# Mutations in an antibody Fv against acyl carrier protein

The target is acyl carrier protein from Pseudomonadota.

Target sequence: MSESTLETIREIMIDVFDLDDDFELTADTSADDIDEWDSLSHIRLVVAVERQFGIKFKNSEIEGLKNVGELVSVIDGKLG

Starting Fv, with VH and VL each numbered sequentially: VH: EVQLQQSGTVLARPGTSVKMSCKASGYTFTKYFIHWVKQRPGQGLEWIGSINPRNGNTNYKQKFKGKAKLTAVTSASTAYMEVNSLTNEDSAVYYCTRLGVPGALDYWGQGTLVTVSA VL: DIQMTQTTSSLSASLGDRVTIGCRASQDIVDILNWYQQKPDGAVRLLIYYASKLASGVPSRFSGSGSGTHFSLTISNLEQEDIGTYFCHQDFSSLFTFGSGTKLEIK

The predicted pose of the binder on its target:
Amino acid sequence: MSESTLETIREIMIDVFDLDDDFELTADTSADDIDEWDSLSHIRLVVAVERQFGIKFKNSEIEGLKNVGELVSVIDGKLG
Amino acid sequence: EVQLQQSGTVLARPGTSVKMSCKASGYTFTKYFIHWVKQRPGQGLEWIGSINPRNGNTNYKQKFKGKAKLTAVTSASTAYMEVNSLTNEDSAVYYCTRLGVPGALDYWGQGTLVTVSA
Amino acid sequence: DIQMTQTTSSLSASLGDRVTIGCRASQDIVDILNWYQQKPDGAVRLLIYYASKLASGVPSRFSGSGSGTHFSLTISNLEQEDIGTYFCHQDFSSLFTFGSGTKLEIK
Repeated sequence: MSESTLETIREIMIDVFDLDDDFELTADTSADDIDEWDSLSHIRLVVAVERQFGIKFKNSEIEGLKNVGELVSVIDGKLG
Repeated sequence: EVQLQQSGTVLARPGTSVKMSCKASGYTFTKYFIHWVKQRPGQGLEWIGSINPRNGNTNYKQKFKGKAKLTAVTSASTAYMEVNSLTNEDSAVYYCTRLGVPGALDYWGQGTLVTVSA
Repeated sequence: DIQMTQTTSSLSASLGDRVTIGCRASQDIVDILNWYQQKPDGAVRLLIYYASKLASGVPSRFSGSGSGTHFSLTISNLEQEDIGTYFCHQDFSSLFTFGSGTKLEIK
């Protein structure tokens, strides 16, 4: 799991979910840990990640993600 | 502080090419896409395309494919745009801008004025 | 491509006024809509992202609203420094588009 990918995701999620700068975001963080993570903010997150990394997600790749670590792994796989 | 410093005004003849620069400072250059935007005199903003400085991958608006070429030199933290086969329609101010978090164009260069005249 | 429409090309207002600038998208873009200010000297800065979130360093007299296809930018207590042209922008698609701009003048 790329540390720089995780840090970029952290910055995106802080802005998308309006989190405090000191929010503890780790690879184990899930939607259950973030009250602000709902169906609308999920769309913002996906679009922001796609634009920031220059990638395009398939629905199968984002459905069923359990935590941030899985998201980072999908991103790293697409980057190469 | 984040800055995008663009190269100076260009006076060019029709049929020639121009290459302009956008030097980034105050952040990790490879972390964010650089986008380019055209503005003709008295007109609005028109998106040209983008480059990922990390790997050189580009995305262009269709009308600019083959007309504009985006490159980046990571060791110099500088992005470039070359516009070829210049005509009067290419007379414009060209901005470089950074796609920041959360995916908005959060920092803009000062613009490069290109004037094409016979 | 997603077309962004700003039907008002220019408007004049007095110091202290409240002005509202509209923008429409040709399809649903949720709230992934940004606003930029271009000063008379050509300088451009980000004002609003996600339709309503204020960018860093932007005065609170600027606000944004809307979702879907209809969006607006409001400037309360208009000041001399607010002269300029205001553009909406969508990055919902990887093919970015801007509105045509609304020029704001102080009368």

Every structure and every effect on binding described here is a computational prediction, not a measurement.

## Aspartate in place of VL Ser93

If aspartate goes in place of VL Ser93, the template, initially the starting Fv, is predicted to remain the better binder. The serine only grazes target Arg51, whereas the aspartate forms a backbone hydrogen bond with it. However, VL Ile32 and VL Phe92 both lose their packing against target Val47, a hydrophobic loss that may outweigh the new bond.

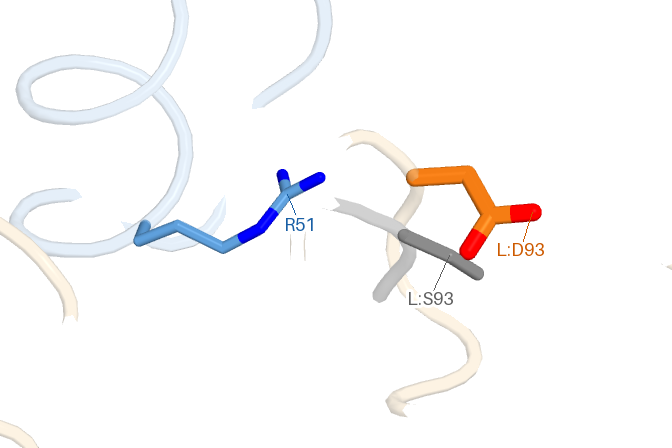
Aspartate in place of VL Ser93 beside target Arg51, with the old side chain gray, the new one orange and the target blue. In every panel, a dashed line is a polar contact in that particular model; only those that persist from model to model count as bonds in the text.

## Aspartates in place of VH Tyr32 and VH Asn52

Should aspartates be adopted in place of VH Tyr32 and VH Asn52, the target is expected to be held far more weakly. In the template, the tyrosine lightly touches target Glu11 and Gln52, and the asparagine target Phe53. The mutant cannot be placed reliably on the target. Repulsion from target Glu11 is plausible, but neither mutation can be blamed individually.

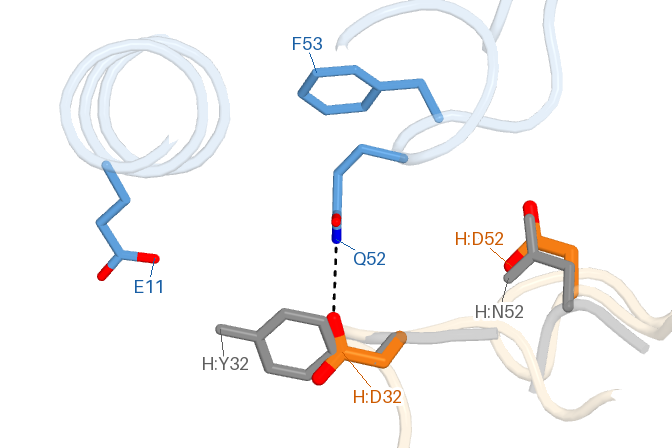
Aspartates in place of VH Tyr32 and VH Asn52, with target Glu11, Gln52 and Phe53.

## Lysine in place of VH Pro102

What is modeled here is lysine in place of VH Pro102, and it appears to impair binding. Like the proline, this CDR-H3 lysine rests against target Asp15, forming no salt bridge despite its charge. VL Tyr49 gains a hydrogen bond to that aspartate, but VH Val101 loses contact with target Ile12, apparently an unfavorable exchange.

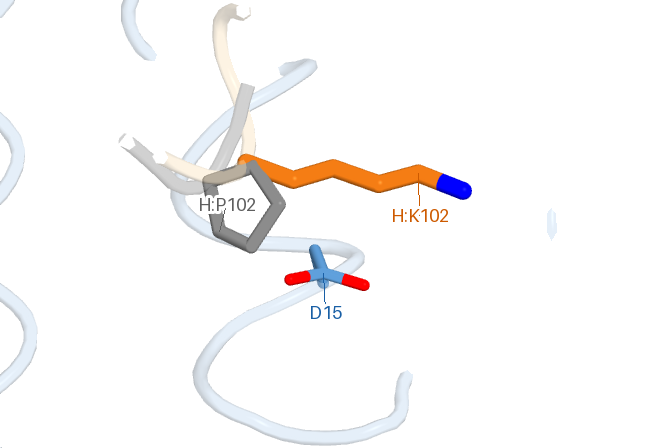
Lysine in place of VH Pro102, beside target Asp15.

## Tyrosine in place of VH Lys31 and aspartate in place of VL Ser93

For the mutant with tyrosine in place of VH Lys31 and aspartate in place of VL Ser93, predicted binding is far worse. The template's lysine makes a salt bridge with target Glu11 and a backbone hydrogen bond to target Gln52, while the mutant has no dependable binding mode. Since the aspartate alone costs less, the tyrosine probably adds to the damage.

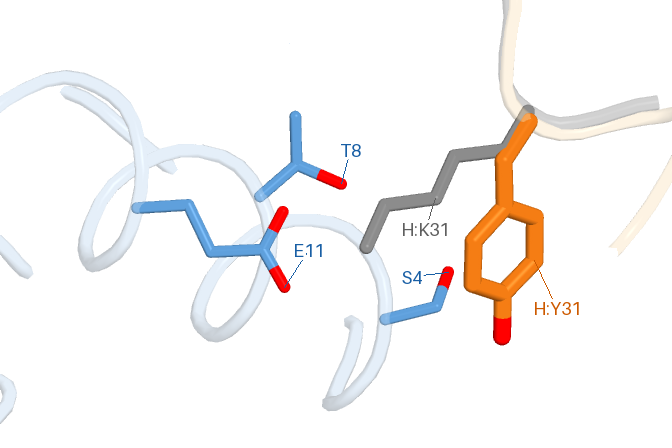
Tyrosine in place of VH Lys31, overlaid on the template's pose, with target Ser4, Thr8 and Glu11.

## Tyrosine in place of VL Asp31

If tyrosine is put in place of VL Asp31, the template is predicted to be much the better binder. This CDR-L1 aspartate forms a salt bridge with target Arg44, which a bulky neutral ring cannot reproduce. That loss may explain why no convincing complex emerges.

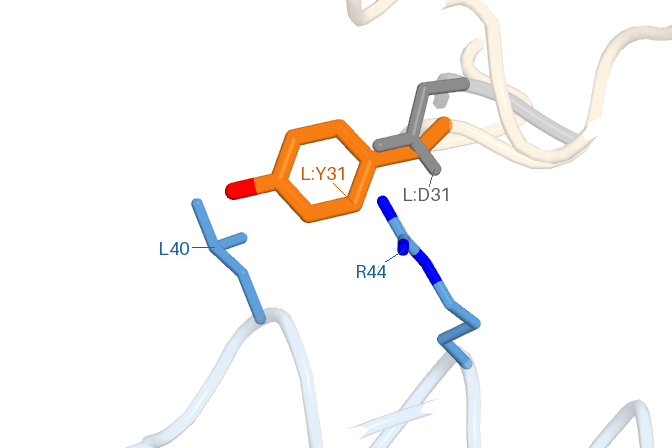
Tyrosine in place of VL Asp31, with target Leu40 and Arg44.

## Aspartate in place of VL Tyr50

Should aspartate stand in place of VL Tyr50, the computed hold on the target becomes far weaker. The CDR-L2 tyrosine lies against target Val16 and Arg44, and without it the orientation of the Fv is uncertain. An acid could in principle pair with the arginine, but the ring's broad surface seems to matter more.

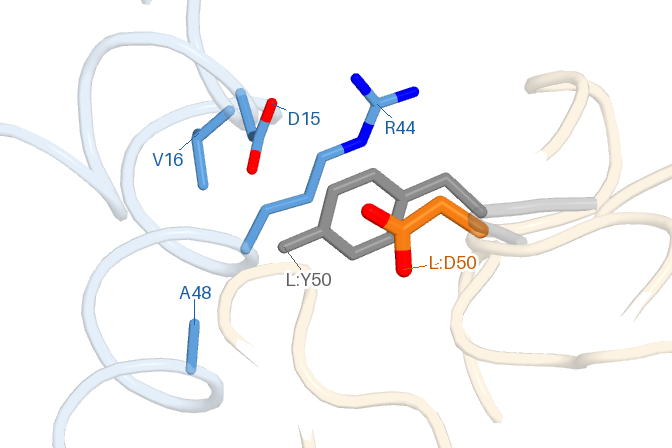
Aspartate in place of VL Tyr50, overlaid on the template's pose, with target Asp15, Val16, Arg44 and Ala48.

## Valine in place of VH Pro102

Valine is modeled in place of VH Pro102, and it appears to enhance binding. Where the proline packs only against target Asp15, valine also reaches target Ile12 and Val16. A compact, branched hydrophobic side chain seems to suit this helical patch better than a constrained ring or a long, charged lysine. This mutant becomes the template.

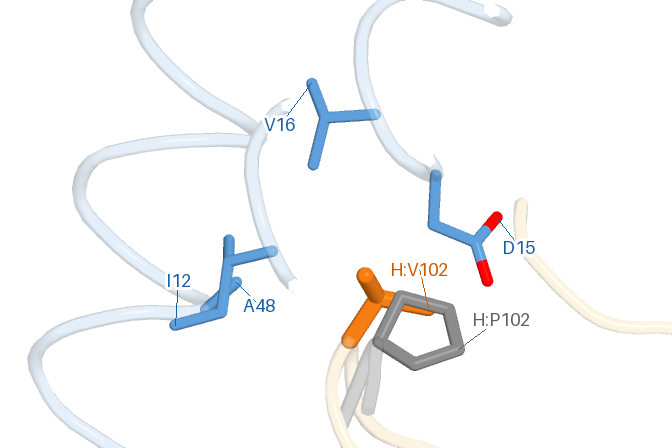
Valine in place of VH Pro102, with target Ile12, Asp15, Val16 and Ala48.

## Leucine in place of VL Val30

With leucine in place of VL Val30, the Fv is predicted to bind far worse. The valine sits against target Ile43, whereas the leucine mutant finds no well-defined position on the target. The contacts do not explain so large an effect from so conservative a mutation.

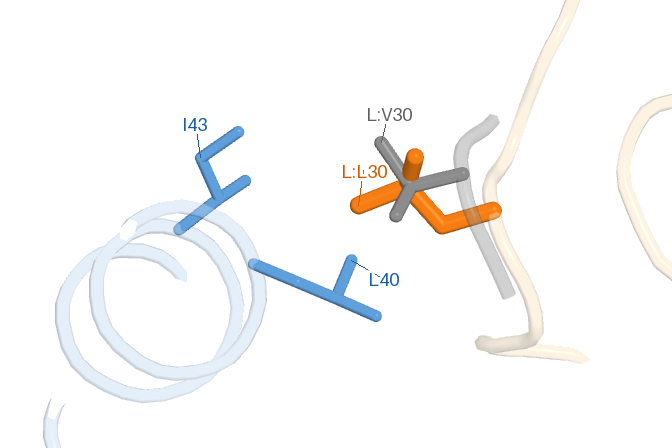
Leucine in place of VL Val30, with target Leu40 and Ile43.

## Tyrosine in place of VH Val102 and alanine in place of VL Phe92

If tyrosine goes in place of VH Val102 and alanine in place of VL Phe92, the template is expected to bind far better than the mutant. The valine contacts target Ile12, Asp15 and Val16, and the phenylalanine covers target Val47. The mutant yields no trustworthy complex. Tyrosine may crowd the first patch and alanine expose the second, but their effects cannot be separated.

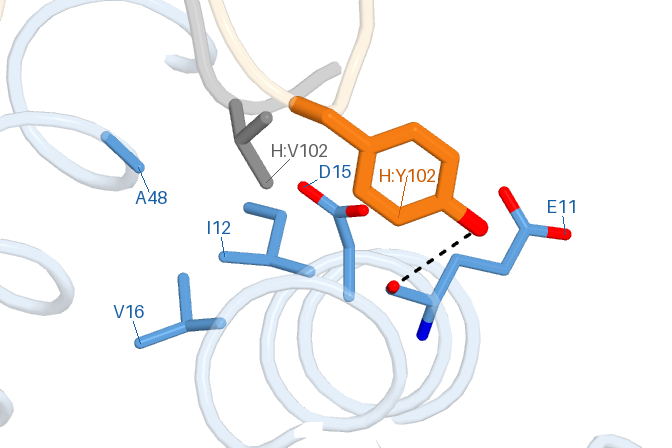
Tyrosine in place of VH Val102, with target Glu11, Ile12, Asp15, Val16 and Ala48.

## Asparagine in place of VL Ser93

Should asparagine be adopted in place of VL Ser93, the target is predicted to be held more weakly. Both residues merely brush target Arg51, and VH Val102 loses contact with target Ile12. As aspartate also disturbs packing elsewhere, this CDR-L3 position may prefer the smaller serine for indirect reasons.

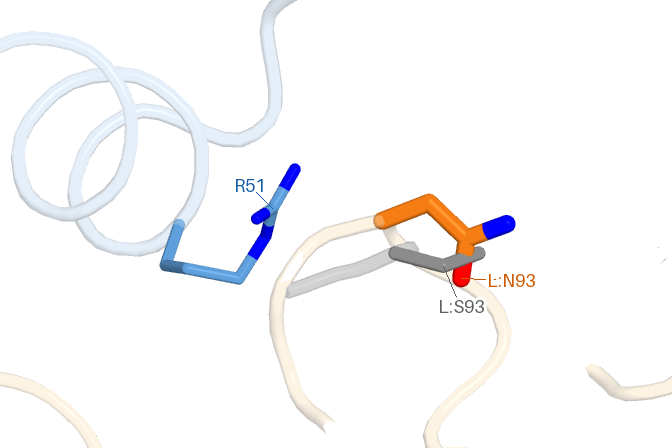
Asparagine in place of VL Ser93, beside target Arg51.

## Lysine in place of VL Val30

The mutation modeled here is lysine in place of VL Val30, and it appears to leave binding essentially unaffected. Lysine preserves the valine's packing against target Ile43, presumably through its flexible hydrocarbon stem. Size alone is therefore unlikely to explain the leucine result, although shape might. The template is retained.

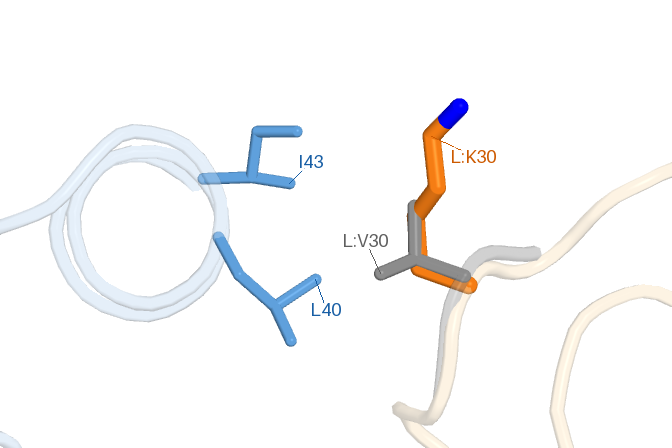
Lysine in place of VL Val30, with target Leu40 and Ile43.

## Threonine in place of VH Leu99

For the mutant with threonine in place of VH Leu99, predicted binding is about the same. The leucine leans on target Arg51, while threonine makes no lasting contact. VH Val102 also parts from target Ile12 and Val16, though new packing of VH Tyr32 against target Gln52 may compensate. The mutation is not carried forward.

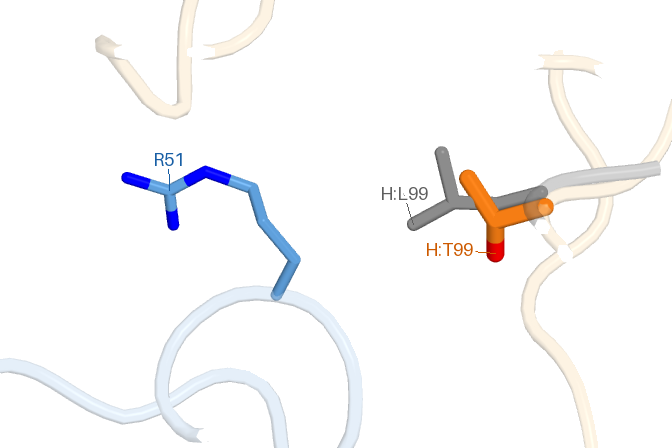
Threonine in place of VH Leu99, with target Arg51.

## Leucine in place of VH Phe33 and arginine in place of VH Leu105

If leucine goes in place of VH Phe33 and arginine in place of VH Leu105, the template is predicted to be outperformed as a binder. VH Leu33 keeps the ring's contacts with target Phe53 and Gly54 but not Gln52, and neither residue at VH position 105 steadily touches the target.

Elsewhere, CDR-H2 engages: VH Asn52 and VH Asn55 hydrogen-bond to the backbone of target Phe53 and Leu79 respectively, and VH Arg54 packs against that leucine. These gains seem to outweigh the contacts that VH Leu99 loses with target Arg51, and VH Val101 with target Glu11 and Ile12. Neither mutation can be credited alone, and both enter the template.

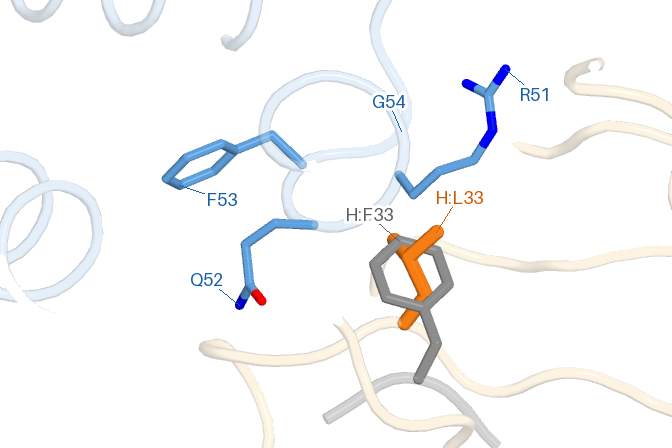
Leucine in place of VH Phe33, with target Arg51, Gln52, Phe53 and Gly54.

## Glutamine in place of VH Tyr32

Should glutamine be introduced in place of VH Tyr32, a weaker hold on the target is expected. A hydrogen bond replaces the ring's packing against target Gln52. VH Lys31 loses its salt bridge to target Glu11, and VH Val102 its contact with target Val16. New contacts from VL Tyr49 and VL Lys53 to target Asp15, and from VL Tyr50 to target Val16, apparently do not compensate. The ring may help seat VH.

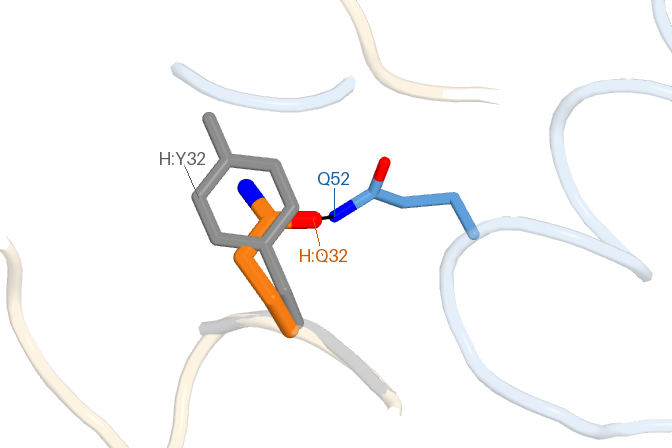
Glutamine in place of VH Tyr32, beside target Gln52.

## Leucine in place of VL Phe96

What is modeled in this case is leucine in place of VL Phe96, and it appears to strengthen binding. The phenylalanine presses against target Arg51, which the leucine scarcely reaches. VL Ser93 loses a backbone hydrogen bond to that arginine, while VL Phe92 regains its packing against target Val47. The smaller side chain may let CDR-L3 settle onto this hydrophobic spot. This mutant becomes the template.

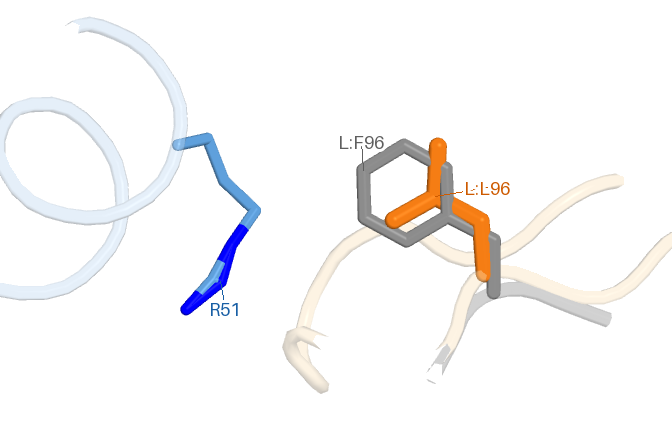
Leucine in place of VL Phe96, beside target Arg51.

## Lysine in place of VL Leu96

With lysine in place of VL Leu96, computed binding is far worse. Where leucine only skims target Arg51, lysine brings a positive charge close to it, and VL Phe92 loses contact with target Val47. Repulsion and lost packing probably dominate, even though VL Asp91 gains a salt bridge with target Arg51 and VL Lys53 no longer sits near the like charge of target Arg44.

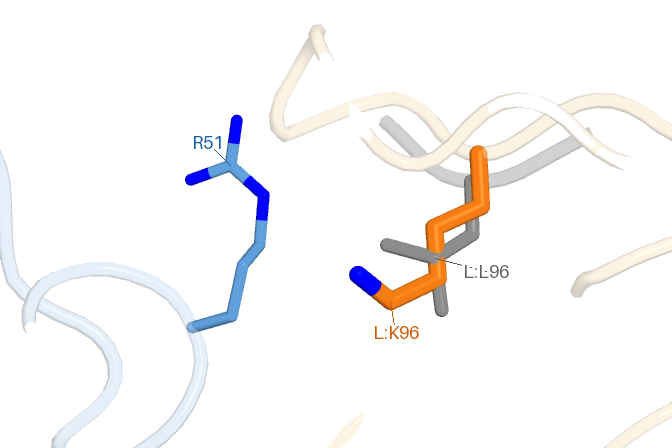
Lysine in place of VL Leu96, beside target Arg51.

## Histidine in place of VH Tyr32 and valine in place of VL Asp31

If histidine goes in place of VH Tyr32 and valine in place of VL Asp31, the template is predicted to remain the better binder. Histidine, like the tyrosine in this template, makes only marginal contact with target Gln52. Valine gives up the salt bridge to target Arg44 with no steady contact in return, and VH Lys31 loses its bridge to target Glu11. Removing the aspartate is a plausible cause, given the earlier tyrosine mutant there, but histidine may contribute.

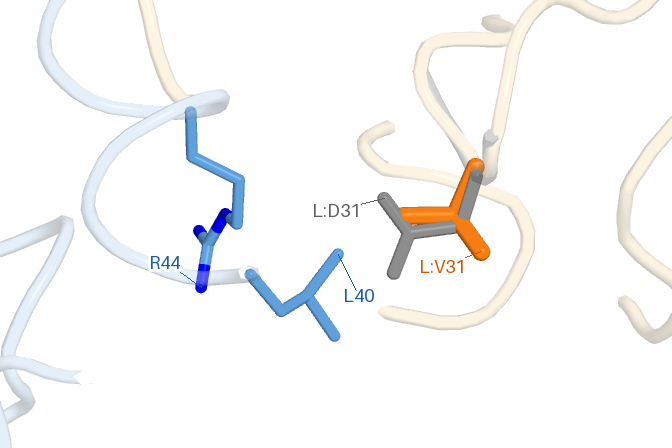
Valine in place of VL Asp31, with target Leu40 and Arg44.

## Methionine in place of VH Asn52

Should methionine be adopted in place of VH Asn52, the target is expected to be held about equally tightly. Packing against target Phe53 replaces a hydrogen bond to its backbone. VH Lys31 loses its bonds to target Glu11 and Gln52, which suggests that these can be spared or offset. The template is unchanged.

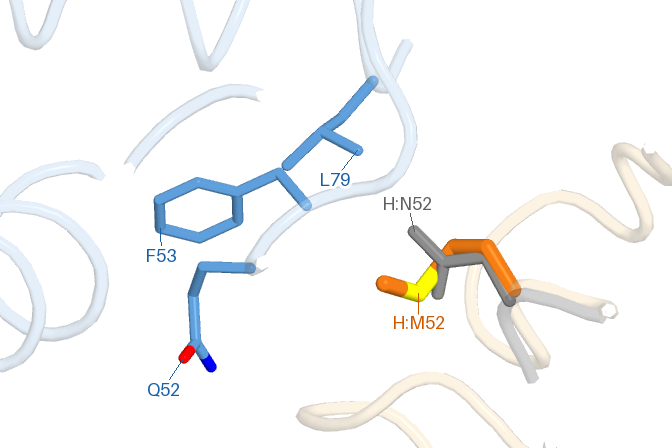
Methionine in place of VH Asn52, with target Gln52, Phe53 and Leu79.

## The resulting Fv and what the predictions favor

The best design carries leucine in place of VH Phe33, valine in place of VH Pro102, arginine in place of VH Leu105 and leucine in place of VL Phe96. It is predicted to bind far better than the starting Fv, and its interface is modeled with confidence.

Final sequence: VH: EVQLQQSGTVLARPGTSVKMSCKASGYTFTKYLIHWVKQRPGQGLEWIGSINPRNGNTNYKQKFKGKAKLTAVTSASTAYMEVNSLTNEDSAVYYCTRLGVVGARDYWGQGTLVTVSA VL: DIQMTQTTSSLSASLGDRVTIGCRASQDIVDILNWYQQKPDGAVRLLIYYASKLASGVPSRFSGSGSGTHFSLTISNLEQEDIGTYFCHQDFSSLLTFGSGTKLEIK

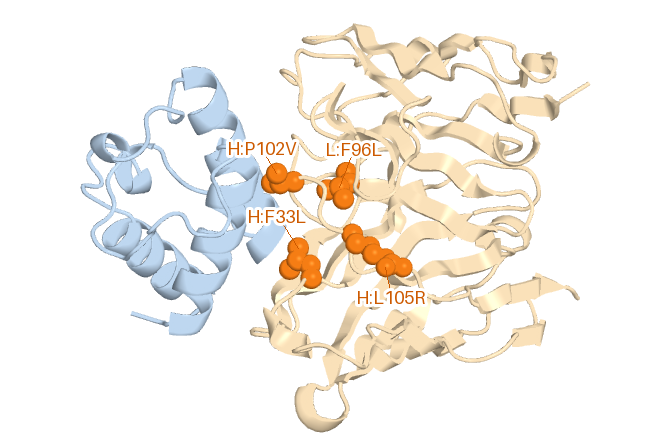
The whole final complex, with the target pale blue, the Fv pale orange and the side chains that differ from the start as orange spheres.

Against this target, the predictions favor hydrophobic packing supported by complementary charges. A compact valine suits VH position 102, against target Asp15 and Val16, while VH Val101 meets target Ala48, Arg51 and Gln52. VL Ile32 and VL Phe92 cover target Val47. Target Arg44 is best served by an acid at VL position 31 and an aromatic ring at VL position 50. Further salt bridges join VH Lys31 to target Glu11, VH Arg54 to target Asp76 and VL Lys53 to target Asp18.

Leucine is favored at VL position 96, near target Arg51. So is the pairing of VH Leu33 with VH Arg105, which accompanies hydrogen bonding from CDR-H2 to the target backbone at Phe53 and Leu79.

The predictions disfavor a positive charge at VL position 96, lysine at VH position 102, leucine at VL position 30 and replacement of VL Asp31 or VL Tyr50. They also favor keeping VH Tyr32 and VL Ser93, where mutations can unsettle contacts elsewhere even though the original residues touch the target only lightly.